The target is the disintegrin domain of human disintegrin and metalloproteinase domain-containing protein 2.

Target sequence: QAVCGNAKLEAGEECDCGTEQDCALIGETCCDIATCRFKAGSNCAEGPCCENCLFMSKERMCRPSFEECDLPEYCNGSSASCPENHYVQT

Starting antibody Fv, numbered sequentially along each chain: VH: EVQLVQSGAEVKKPGASVKVSCKASGYAFARASIHWVRQAPGQGLEWIGYIYPGEDFTTYRRKFQGRVTMTADTSTSTVYMELSSLRSEDTAVYYCARQRQNLMYFDYWGQGTLVTVSS VL: DVQVTQSPSSLSASVGDRVTITCRSSQSLLSSNGKNLLSWYLHKPGKAPQLLIYEASNRASGVPDRFSGSGSGTDFTLTISSLQPEDFATYYCQQSYNTPYTFGQGTKVEIK

All structures and binding outcomes are predictions drawn from modeled interfaces, not measurements.

## Trial 1

Heavy-chain Q to R at position 101 and M to P at 104 accompany light-chain S to Y at 31. Predicted affinity decreases, so the starting design remains the template. Arginine forms salt bridges with target E28 and E46, where glutamine hydrogen-bonds to E46. However, proline lacks methionine's packing against target M56, and tyrosine trades serine's hydrogen bond to target E51 for contacts with S57, E59 and R60. These losses may outweigh the gains.

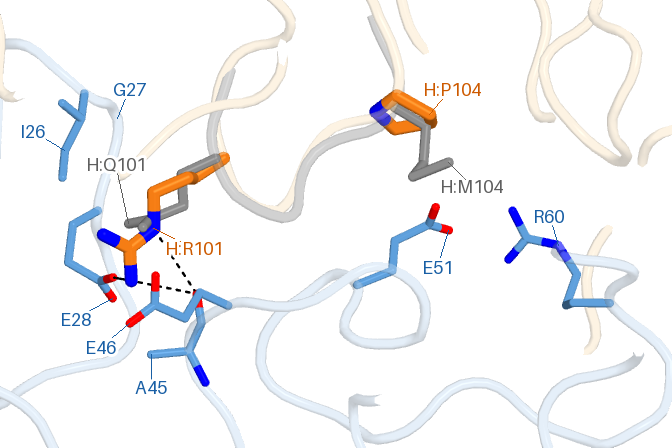
Heavy-chain Q to R at 101 and M to P at 104 near target E28, E46 and E51, with old side chains gray, new ones orange and target residues blue. Each close-up shows one of several predicted models, with close polar atoms joined by dashes; the text goes by what most predictions agree on, which may be fewer bonds.

## Trial 2

Heavy-chain N to E at position 102, with light-chain Y to Q at 97 and N to W at 98, is predicted to be very harmful. No reliable pose emerges. In the template, heavy-chain N102 hydrogen-bonds to the target backbone at A45, N52 and C53, while the light-chain pair engages target E59 through M61. Glutamate's side chain cannot donate hydrogen bonds, one possible cause.

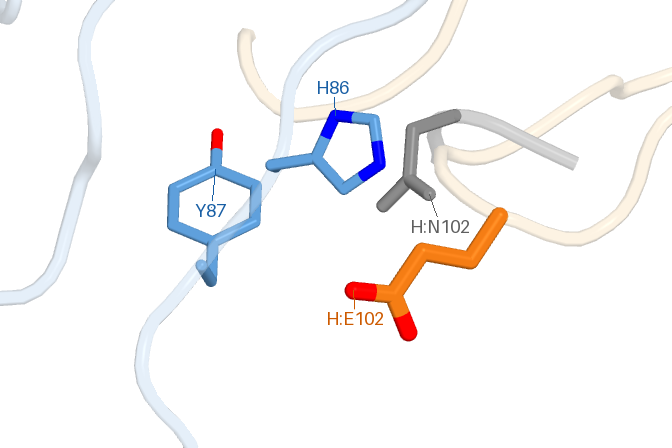
Heavy-chain N to E at 102 near target H86 and Y87, with the old binder overlaid on the new pose.

## Trial 3

Heavy-chain Q to R at position 101 and light-chain S to Y at 31 recur without the proline. Predicted affinity decreases sharply. The original residues hydrogen-bond to target E46 and E51, respectively, but the new model is too uncertain to explain why this pair fares worse than in trial 1.

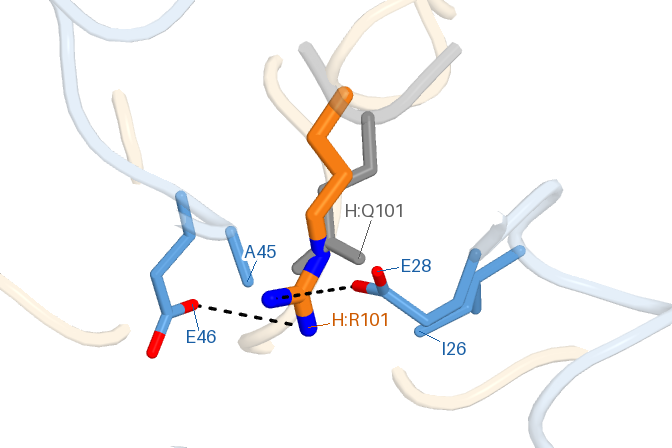
Heavy-chain Q to R at 101 with target I26, E28, A45 and E46.

## Trial 4

A single replacement, heavy-chain F to E at position 57, greatly decreases predicted affinity. Phenylalanine rests against target P48 and C82. A carboxylate probably suits this nonpolar patch poorly, although its own contacts cannot be placed reliably.

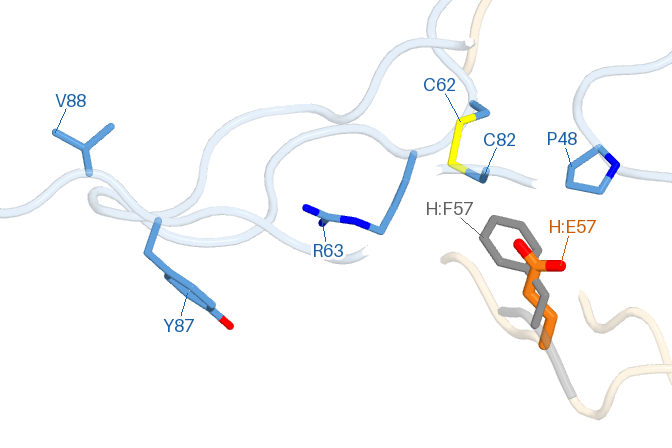
Heavy-chain F to E at 57 with target P48, R63 and C82.

## Trial 5

Heavy-chain R to G at position 31 and light-chain N to D at 98 are together predicted to be very harmful. Glycine removes a side chain that pairs with target E46 and bonds to the D16 backbone. Aspartate removes an amide that bonds to the backbone of target M61. Either loss could matter, and the resulting pose is uncertain.

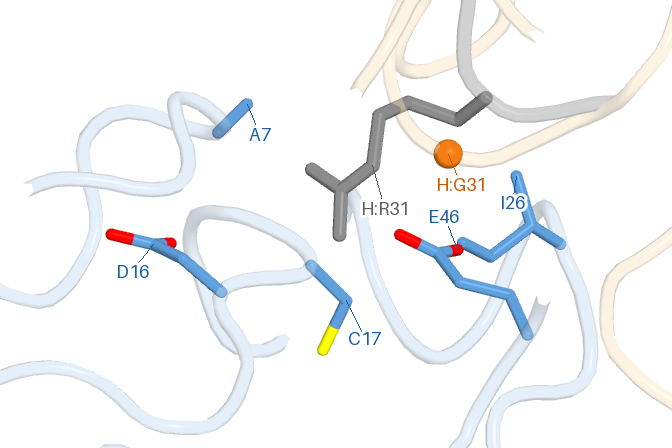
Heavy-chain R to G at 31 with target D16, I26 and E46.

## Trial 6

Heavy-chain A to L at position 32 and Q to R at 101 accompany light-chain T to Q at 99. Predicted affinity increases, and all three enter the template. Leucine reaches target I26, whereas alanine makes no steady contact. Arginine keeps the backbone hydrogen bond to target I26 and adds salt bridges to E28 and E46. Light-chain Q99 exchanges threonine's bonds to target M61 and R63 for one to the C62 backbone. Added hydrophobic burial and charge pairing plausibly help, but no replacement is isolated.

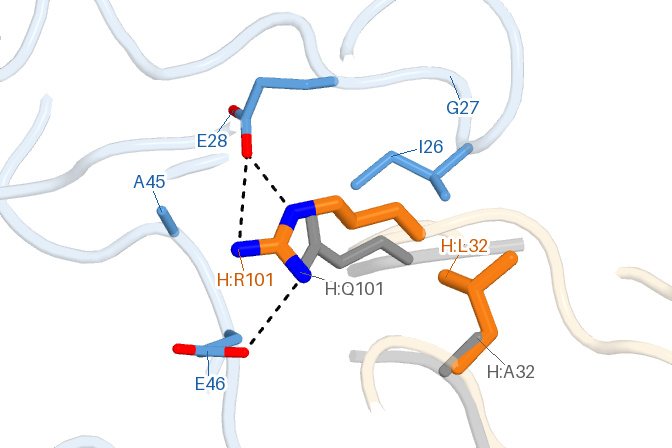
Heavy-chain Q to R at 101 and A to L at 32 with target I26, E28 and E46.

## Trial 7

With heavy-chain E to L at position 55 and light-chain Y to Q at 97, predicted affinity decreases. Heavy-chain position 55 makes little contact either way. Glutamine only grazes target R60, giving up tyrosine's packing and hydrogen bonds at E59 and R60. The pose also shifts, and heavy-chain Y27 loses target L25 and I26, suggesting that the disturbance spreads.

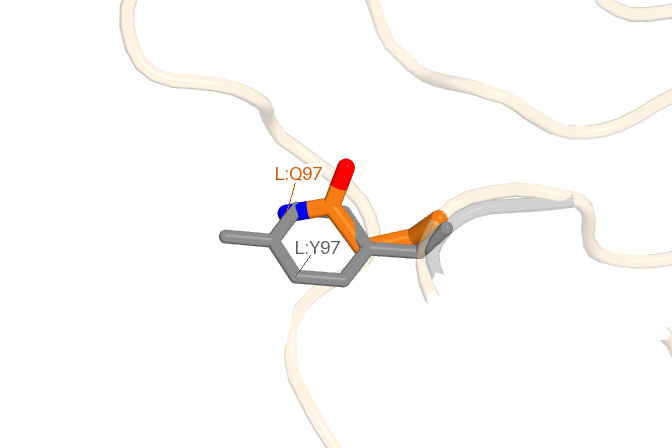
Light-chain Y to Q at 97, with the old binder overlaid on the new pose and no target residue near enough to draw.

## Trial 8

Light-chain S to Y at position 31, now alone, is predicted to be helpful and joins the template. Serine's hydrogen bond to target E51 gives way to packing against M56 and E59 and hydrogen bonds to S57. Tyrosine apparently suits this loop by offering both a broad ring and a hydroxyl. Its presence in trials 1 and 3 shows that an unfavorable combination can contain a replacement that helps in another background.

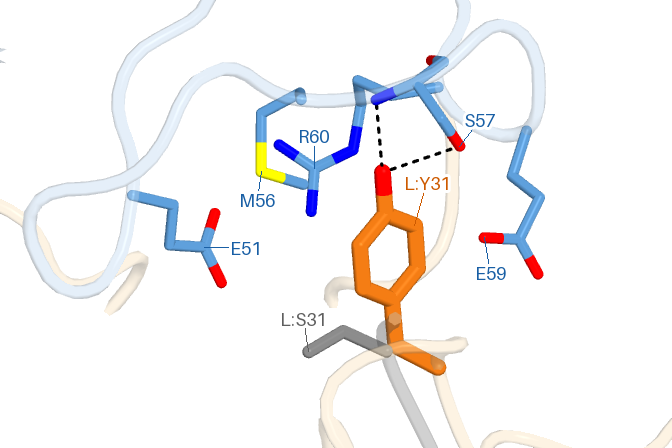
Light-chain S to Y at 31 with target E51, M56, S57 and E59.

## Trial 9

Heavy-chain R to Q at position 101 is combined with light-chain Y to A at 31 and N to L at 98. Predicted affinity decreases. Glutamine hydrogen-bonds to target E28 but forms neither salt bridge, and alanine loses target M56 and S57. Leucine lies against target M61 without asparagine's bonds to the backbone. All three may contribute.

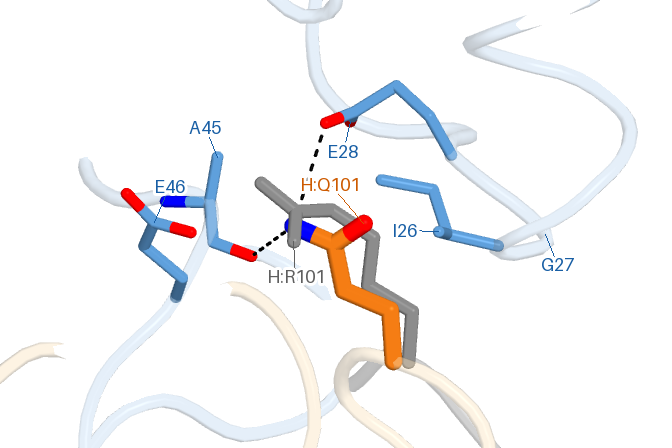
Heavy-chain R to Q at 101 with target I26, E28 and E46.

## Trial 10

Heavy-chain A to L at position 28 and light-chain Y to F at 97 increase predicted affinity, and both are carried forward. Leucine packs against target D22, whereas alanine merely brushes I26. Phenylalanine trades tyrosine's hydrogen bond to target E59 for packing and keeps the backbone bond to R60. The hydroxyl thus seems dispensable, though either replacement could supply the gain.

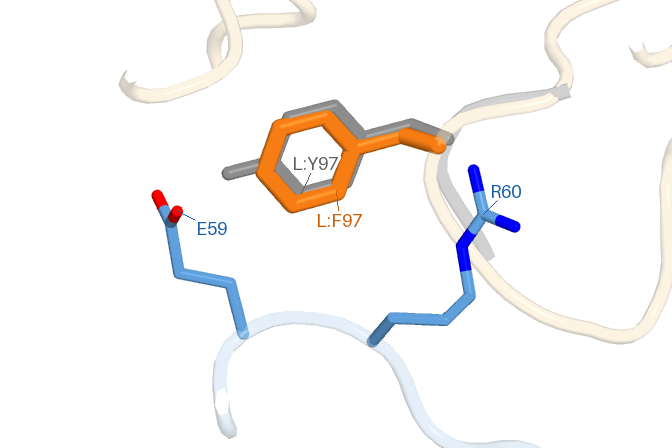
Light-chain Y to F at 97 with target E59 and R60.

## Trial 11

Heavy-chain L to G at position 103, with light-chain F to Y at 97 and N to P at 98, is predicted to be very harmful. Glycine replaces a marginal contact with a backbone bond to target E51, and tyrosine retains the backbone bond to target R60. Proline loses asparagine's hydrogen bonds to target E59 and M61. That loss is a likely contributor, and glycine and proline may also alter their loops' flexibility.

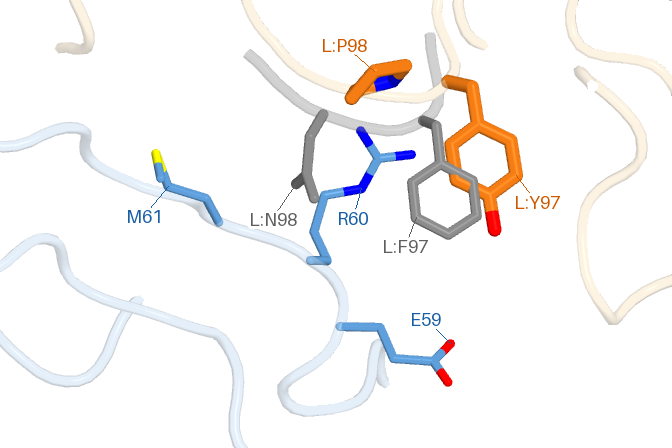
Light-chain N to P at 98 and F to Y at 97 with target E59, R60 and M61.

## Trial 12

Heavy-chain E to H at position 55 and light-chain L to H at 37 are predicted to be harmless, but bring no clear gain and are not kept. The heavy-chain histidine bonds to target E46 instead of S81, and the light-chain histidine turns a glancing contact with target E51 into a hydrogen bond. Meanwhile, heavy-chain Y52 loses its bond to target E46, and light-chain Y31 its bonds to target S57. Gains and losses appear to cancel.

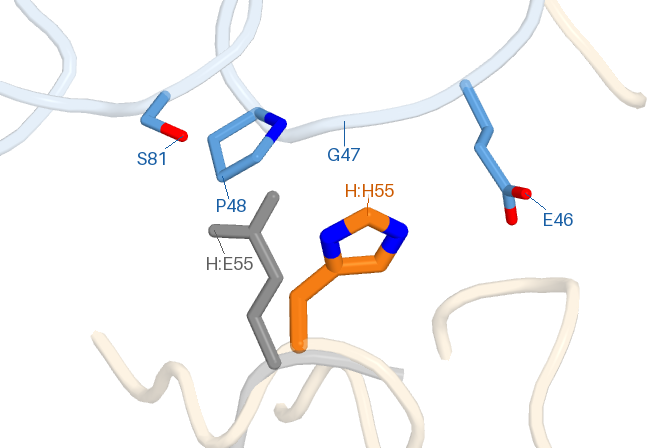
Heavy-chain E to H at 55 with target E46, G47 and S81.

## Trial 13

Light-chain N to L at position 98 and Q to F at 99 sharply decrease predicted affinity. The two amides bond to the target backbone at E59, M61 and C62. Leucine makes only faint contact, and phenylalanine packs against target C62, which seems a poor substitute for those bonds.

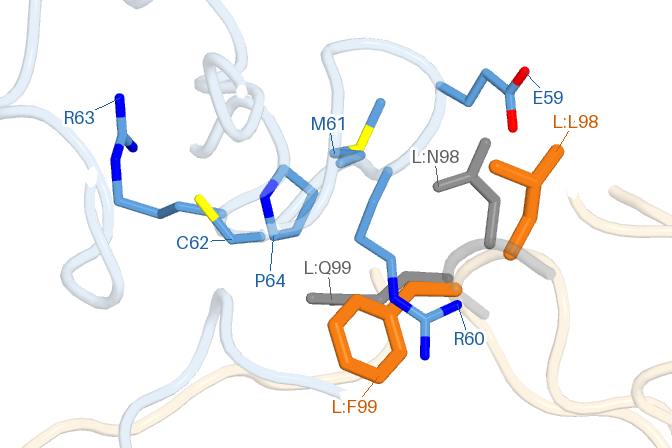
Light-chain N to L at 98 and Q to F at 99 with target E59 through P64.

## Trial 14

Heavy-chain R to I at position 31 is paired with light-chain E to Q at 55. The decrease in predicted affinity is large. Isoleucine touches target I26 but forfeits arginine's salt bridge to E46 and bond to the D16 backbone. Glutamine loses glutamate's hydrogen bond to target N52. Together with trial 5, this suggests that the arginine matters, though neither trial isolates it.

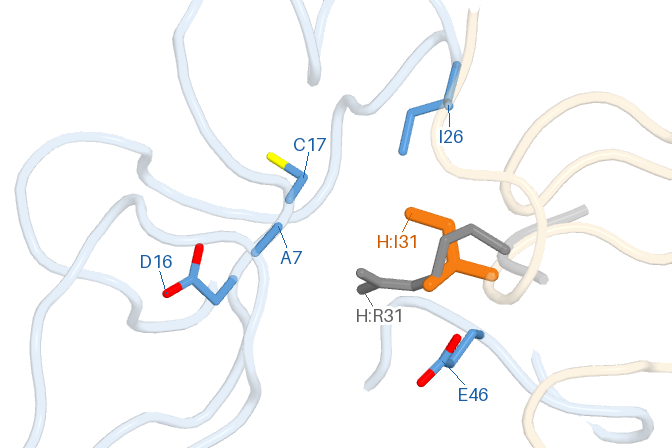
Heavy-chain R to I at 31 with target D16, I26 and E46.

## Trial 15

Heavy-chain R to V at position 101 and L to S at 103, with light-chain Q to D at 99, are predicted to be very harmful. The model settles on no dependable pose. Heavy-chain L103 has little contact to lose, but valine cannot form salt bridges with target E28 and E46, and aspartate may not preserve glutamine's bond to target C62.

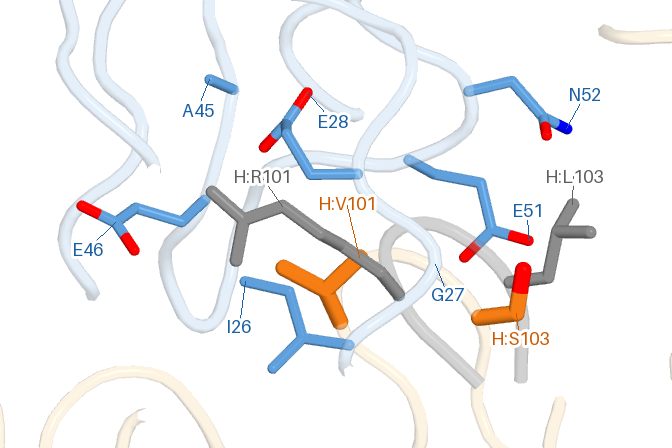
Heavy-chain R to V at 101 and L to S at 103 with target E28, E46, E51 and N52.

## Trial 16

On its own, light-chain N to L at position 98 decreases predicted affinity. Leucine only skims target E59 and M61, losing asparagine's bonds to their backbone and its packing against R60. Light-chain Y31 also loses contacts. This supports the inference that the amide helps secure the light chain along this target loop.

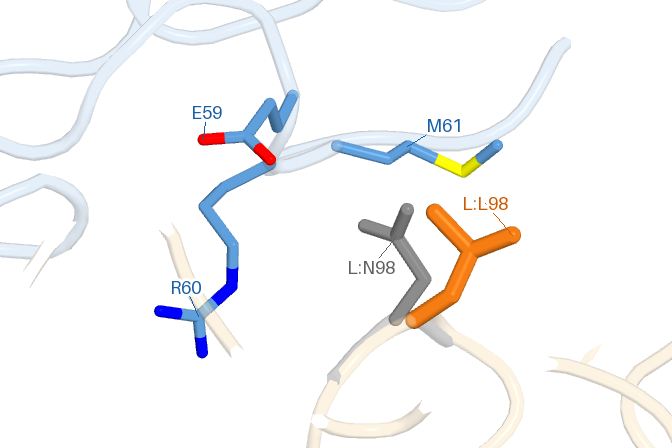
Light-chain N to L at 98 with target E59, R60 and M61.

## Final design

The best design is the template from trial 10, with a confidently modeled interface and predicted affinity far above the start. It carries heavy-chain L28, L32 and R101 and light-chain Y31, F97 and Q99.

Final sequence: VH: EVQLVQSGAEVKKPGASVKVSCKASGYLFARLSIHWVRQAPGQGLEWIGYIYPGEDFTTYRRKFQGRVTMTADTSTSTVYMELSSLRSEDTAVYYCARQRRNLMYFDYWGQGTLVTVSS VL: DVQVTQSPSSLSASVGDRVTITCRSSQSLLYSNGKNLLSWYLHKPGKAPQLLIYEASNRASGVPDRFSGSGSGTDFTLTISSLQPEDFATYYCQQSFNQPYTFGQGTKVEIK

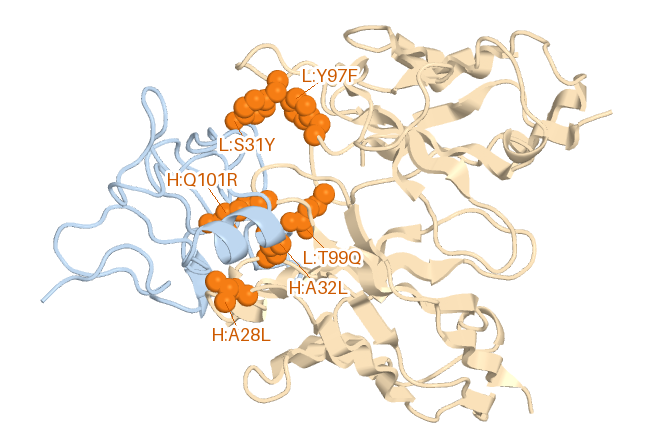
The final complex, with the target pale blue, the binder pale orange and side chains that differ from the start as orange spheres.

On the heavy chain, the predictions favor arginines at 31 and 101 facing target E46, with R101 also reaching E28. They favor hydrophobic bulk nearby: Y27 and L32 against target I26, L28 against D22, and F57 against P48 and C82. Heavy-chain N102 supplies an amide for the target backbone at A45, N52 and C53.

On the light chain, they favor tyrosine at 31 beside target M56 and S57, an aromatic ring at 97 beside E59, and amides at 98 and 99 for the target backbone from E59 to C62. Only heavy-chain F57 and light-chain Y31 and N98 are supported by single replacements; the other preferences are inferred from combinations and contacts. The predictions argue against putting an acid on the nonpolar patch at target P48, removing either arginine, or exchanging backbone-binding amides for nonpolar or acidic side chains.